# A nanobody against the helices of VapC19

A histidine sits near the end of a helix in ribonuclease VapC19, a protein from the Terrabacteria group. Beside it, a short loop exposes its backbone, and neighbouring helices form a hydrophobic patch. This is the site our 118-residue nanobody is modelled against. Nothing here is measured: every structure and every effect on binding is a prediction.

The target sequence: MKLIDTTIAVDHLRGEPAAAVLLAELINNGEEIAASELVRFELLAGVRESELAALEAFFSAVVWTLVTEDIARIGGRLARRYRSSHRGIDDVDYLIAATAIVVDADLLTTNVRHFPMFPDLQPPY

The starting nanobody: ELQLVESGGGLVQAGGSLTVSCAASGRISDYLYLGWSRQAPGKERELVAVINRDGSTHYADTVKGRFTISRDNAKNTLYLQMNSLKPEDTAMYYCAASPPGPFSFDYWGQGTQVTVSG

Numbering runs sequentially along each chain, with no antibody scheme. At the start, the binder's CDR1 meets that histidine, H12, and the target loop at G15 and E16. CDR2 covers target P17 and V21, while CDR3 sets F103 into the hydrophobic patch.

## The edge of CDR2

How does G to D at position 55 affect binding? The predicted effect is neutral. Neither glycine nor aspartate makes steady contact with the target from this CDR2 position, and the starting design remains the running best.

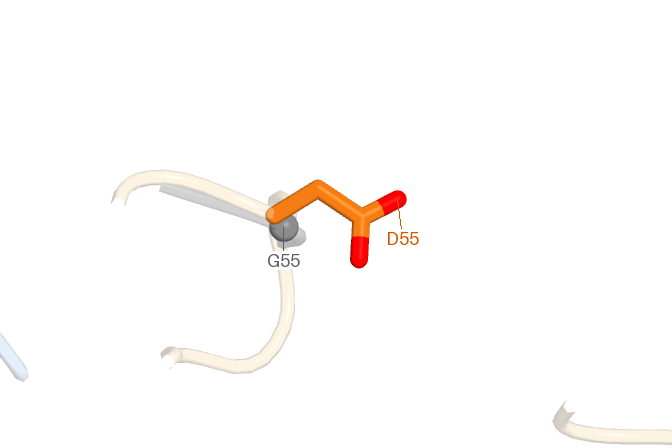
G to D at position 55, with no target residue near enough to draw; close-ups show old side chains in gray, new ones in orange and target residues in blue. Only one of the repeated predictions is pictured each time, with dashes for its possible hydrogen bonds; the text follows the consensus of the predictions, so the two can differ.

Suppose we introduce S to N at position 56: what happens? Binding likely improves. Both residues rest against target P17. The larger amide may fit the proline ring better, though the contacts alone don't explain the gain. N56 is carried forward.

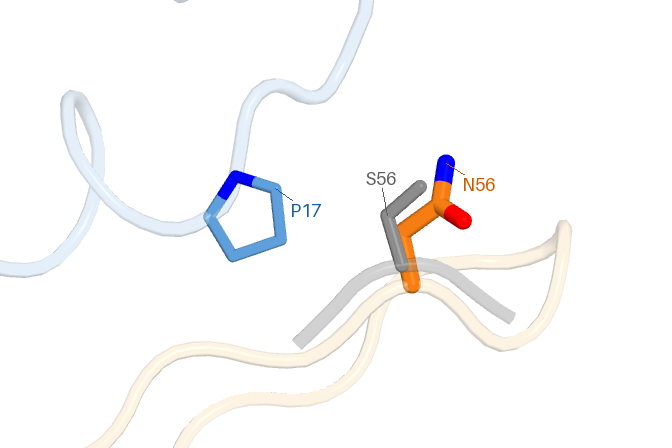
S to N at position 56, beside target P17.

## CDR3 and the hydrophobic patch

Are H to Y at position 58, G to F at position 101 and F to L at position 103 together likely to strengthen binding? No, they probably weaken it. In CDR2, Y58 keeps histidine's contacts with target P17, A18 and V21. In CDR3, F101 trades a backbone hydrogen bond to target H12 for packing against H12, L13, A54, A57 and F58. L103 reaches less of the patch, and binder P102 leaves target A57. No single mutation can be blamed, and none is kept.

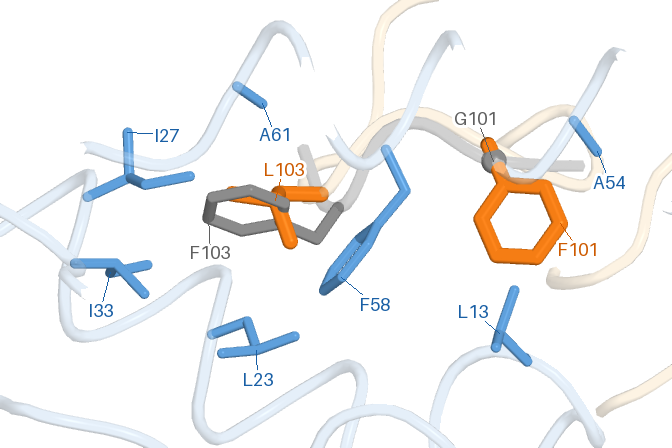
F to L at position 103 and G to F at position 101, with target L13, I27 and F58.

Is a variant with Y to R at position 33, G to F at position 101 and F to G at position 103 stronger or weaker than the running best? Far weaker, by prediction. It removes the CDR1 tyrosine that hydrogen-bonds to target H12 and E16, along with the ring filling the patch. The variant cannot be placed reliably, so its new contacts are unknown.

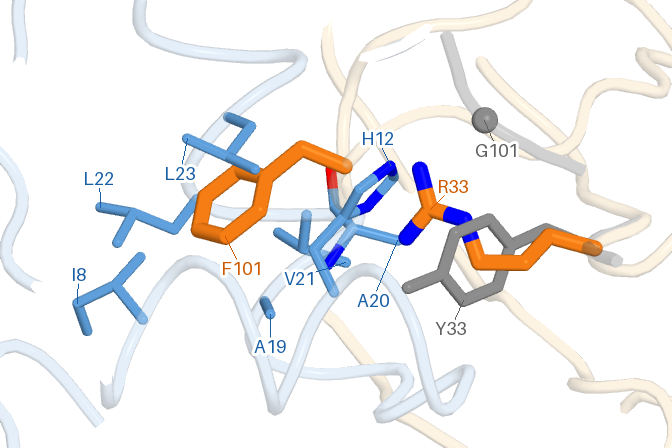
Y to R at position 33 and G to F at position 101, laid onto the earlier pose near target H12, A20 and L23.

Does the variant with only G to M at position 101 bind more tightly? No, predicted binding is much weaker. Glycine's backbone hydrogen-bonds to target H12, whereas methionine yields no trustworthy placement. Glycine can adopt backbone angles that other residues resist, and this turn of CDR3 may depend on that freedom.

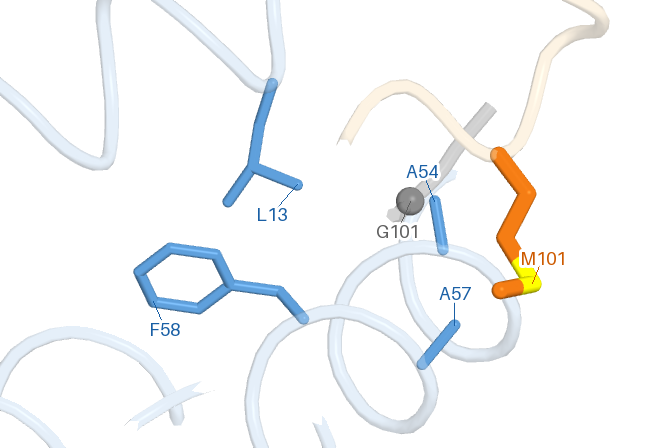
G to M at position 101, with target L13, A54, A57 and F58.

What is the effect of F to L at position 103 alone? Strongly favourable: predicted binding improves greatly, making this the running best. Leucine keeps contact with target I27, I33, F58 and A61 but gives up H12, L23 and V62. Binder Y33 and G101 each lose a hydrogen bond to target H12, and P102 leaves target A57.

These losses don't explain a gain, though a smaller, branched side chain may settle into the patch with less strain. The earlier setback involving this leucine now points to its companion mutations, or to the combination.

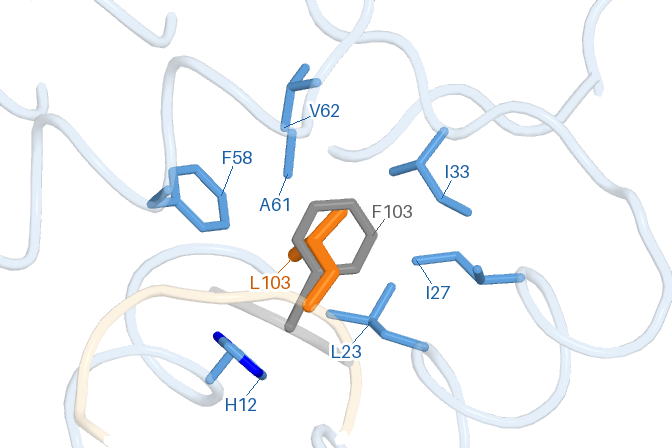
F to L at position 103, among target L23, I27, I33, F58 and A61.

What would happen with R to T at position 53, S to M at position 98 and S to G at position 104? Binding would likely improve, and all three are carried forward. Position 53 in CDR2 has no steady contact before or after. In CDR3, where neither serine held a contact, M98 grazes target H12 and G104 brushes A24.

More happens nearby: binder Y33 gains a hydrogen bond to the target's G15 backbone and contact with P17, while L103 forms a backbone-to-backbone hydrogen bond with target A24. The trio may help indirectly, by letting the loops seat better.

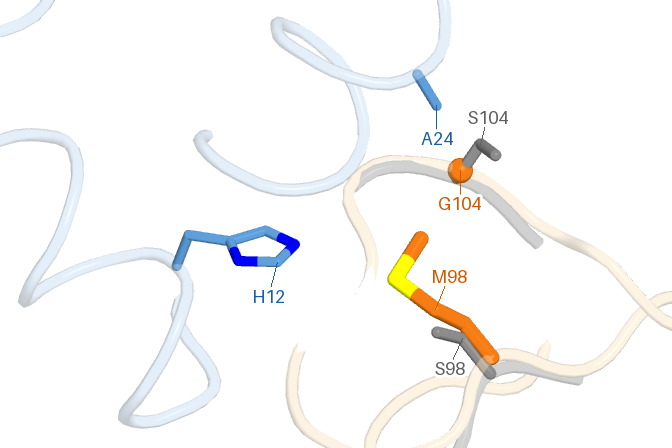
S to M at position 98 and S to G at position 104, with target H12 and A24.

Is binding likely to strengthen with M to T at position 98, G to L at position 101 and L to G at position 103? No, it probably weakens sharply. T98 loses the light touch on target H12, and L101, like glycine, only skims the surface. G103 retains just a trace of contact with target I27, leaving the patch largely bare. Hydrogen bonds from binder Y33 to target G15 and binder P102 to target H12 also vanish. Lost hydrophobic burial is plausible, but this variant doesn't isolate it.

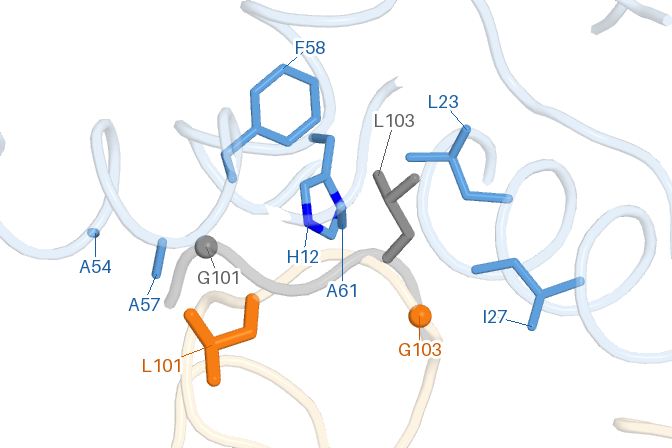
L to G at position 103 and G to L at position 101, with target H12, I27 and F58.

## Around the target's loop and P17

Does V to M at position 50 make a stronger or weaker binder? A much weaker one, as computed. This CDR2 valine lies against target P17 and V21, and methionine adds A20. However, binder H58 loses target P17 and A18, and L103 loses its backbone bond to target A24. The longer side chain may wedge the surfaces apart.

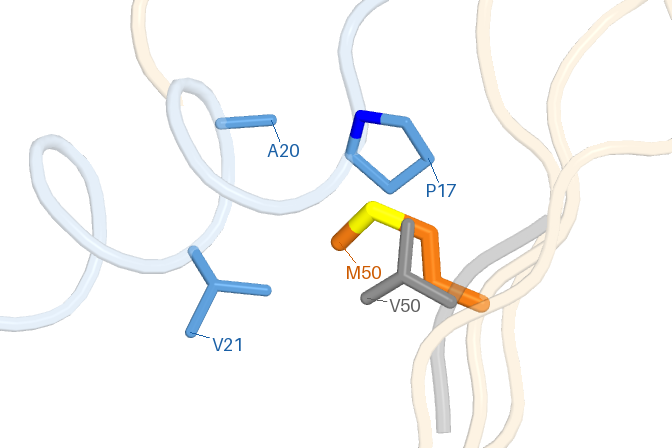
V to M at position 50, with target P17, A20 and V21.

Does Y to S at position 33 give a tighter hold on the target? No, modelled binding is weaker. Tyrosine hydrogen-bonds to the backbone of target H12, G15 and E16 and lies across G15, E16, P17 and A20. Serine also has a hydroxyl but seems too short, only brushing G15 and A20. New CDR3 contacts with target H12 and A20 apparently fail to compensate.

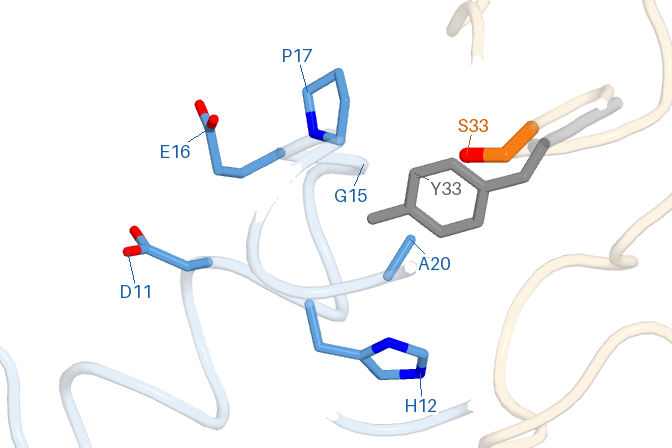
Y to S at position 33, with target H12, G15, E16 and A20.

## Both sides of H12

How does G to L at position 101 affect binding on its own? Very unfavourably, according to the prediction. Glycine sits lightly against target H12, L13, A54, A57 and F58, and the leucine variant has no dependable pose. As with methionine, a side chain may crowd this spot or distort the turn.

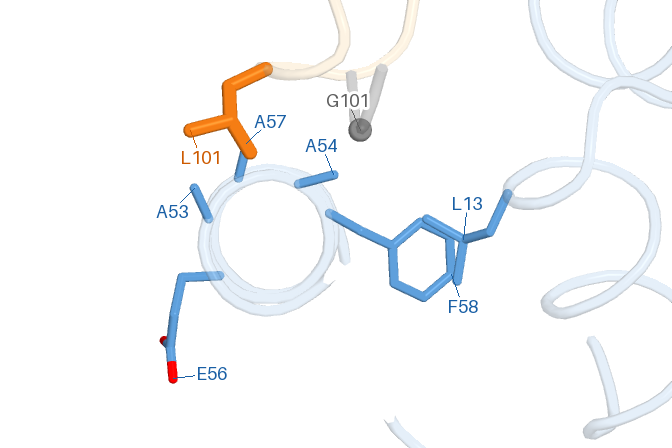
G to L at position 101, laid onto the earlier pose near target L13, A54, A57 and F58.

Suppose we combine Y to L at position 33, H to G at position 58 and L to A at position 103: what follows? Binding probably weakens greatly. All three CDRs give up something: the hydroxyl at the target's loop, the ring over P17, A18 and V21, and much of the bulk in the patch. The resulting complex is too uncertain to show new contacts.

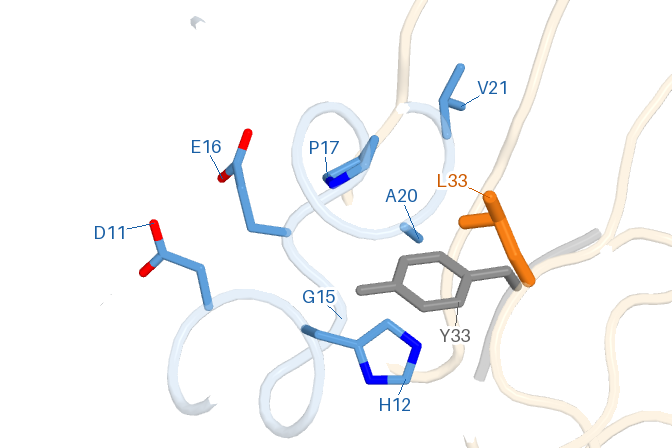
Y to L at position 33, with target H12, G15, E16 and P17.

Are G to A at position 101, L to Y at position 103 and G to Q at position 104 likely to help? No, binding is expected to fall steeply. Each mutation enlarges a CDR3 residue lying against the target, and two flexible glycines disappear. Crowding is a reasonable guess, but there is no reliable pose to check it against.

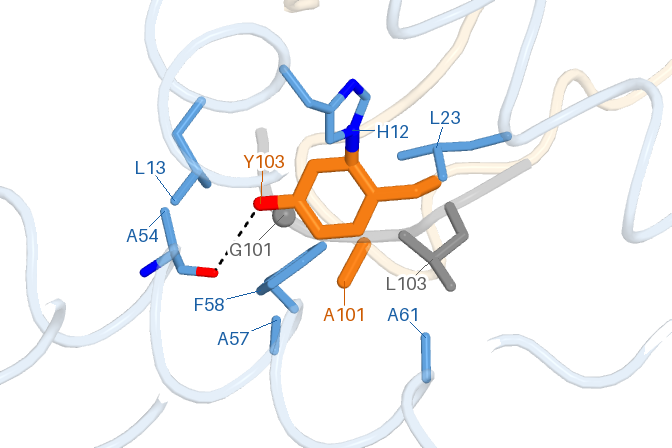
L to Y at position 103 and G to A at position 101, with target H12, L23, F58 and A61.

Is the variant with L to Y at position 32 stronger or weaker than the running best? It is predicted to be far weaker. This CDR1 leucine rests on target G15, while tyrosine instead contacts L13 and hydrogen-bonds to its backbone. Covering G15 may matter more than the new bond, though the size of the drop is unexplained.

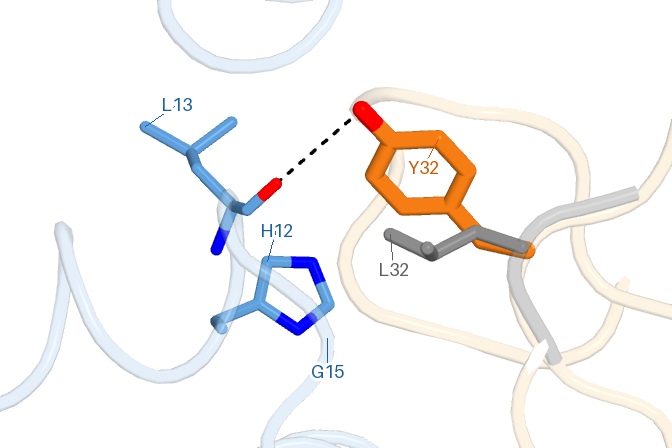
L to Y at position 32, with target H12, L13 and G15.

Does a variant with Y to F at position 33, P to L at position 100 and G to L at position 104 bind more tightly? No, computed binding is much weaker. F33 keeps tyrosine's packing but, without the hydroxyl, loses its hydrogen bonds. Faint contacts become firmer, with L100 against target L13 and A54 and L104 against A24 and I27. Binder L103 gains target H12 but loses its backbone bond to A24. Extra hydrophobic contact seems a poor exchange for those bonds, although the mutations' separate shares are unknown.

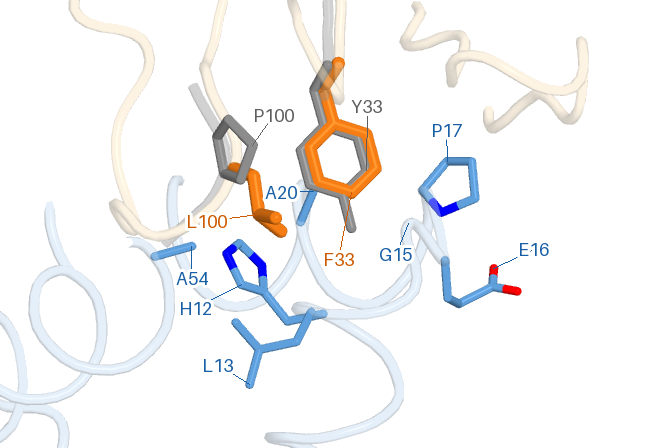
Y to F at position 33 and P to L at position 100, with target L13, G15, E16 and A54.

## What this target wants

The best design overall is predicted to bind far better than the start. It carries R to T at position 53, S to N at position 56, S to M at position 98, F to L at position 103 and S to G at position 104.

Its sequence: ELQLVESGGGLVQAGGSLTVSCAASGRISDYLYLGWSRQAPGKERELVAVINTDGNTHYADTVKGRFTISRDNAKNTLYLQMNSLKPEDTAMYYCAAMPPGPLGFDYWGQGTQVTVSG

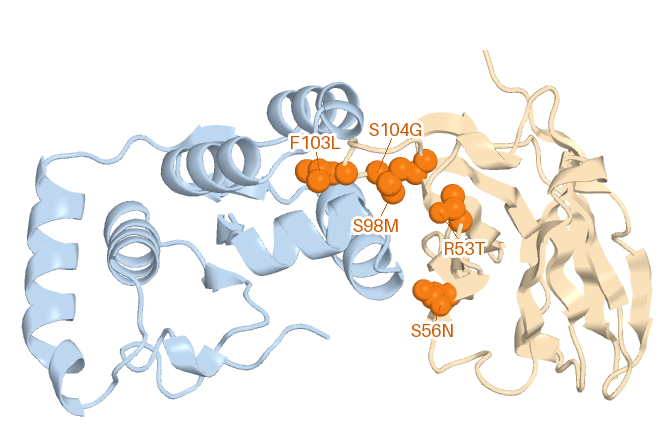
The final complex, with the target pale blue, the binder pale orange and side chains that differ from the start as orange spheres.

The predictions favour two anchors. One is tyrosine at binder position 33, whose ring covers the target's loop and whose hydroxyl can reach the backbone there. The other is a medium-sized hydrophobic residue at 103, where leucine outperforms phenylalanine and finally lies against target L23, I27, I33, F58 and A61. CDR3 backbone bonds support these anchors, from P102 to target H12 and from L103 to target A24.

Around them, the favoured binder keeps L32 and N52 on target G15, with a compact V50, N56 and H58 around target P17. It retains glycine at 101, while T53, M98 and G104 are supported only as a group.

The predictions argue against a bulky side chain at 101, methionine at 50, tyrosine at 32 and shortening Y33. Variants that strip 103 down to glycine or alanine also fare badly, though always alongside other mutations. On this surface, added contact tends not to pay when it comes at the expense of backbone hydrogen bonds.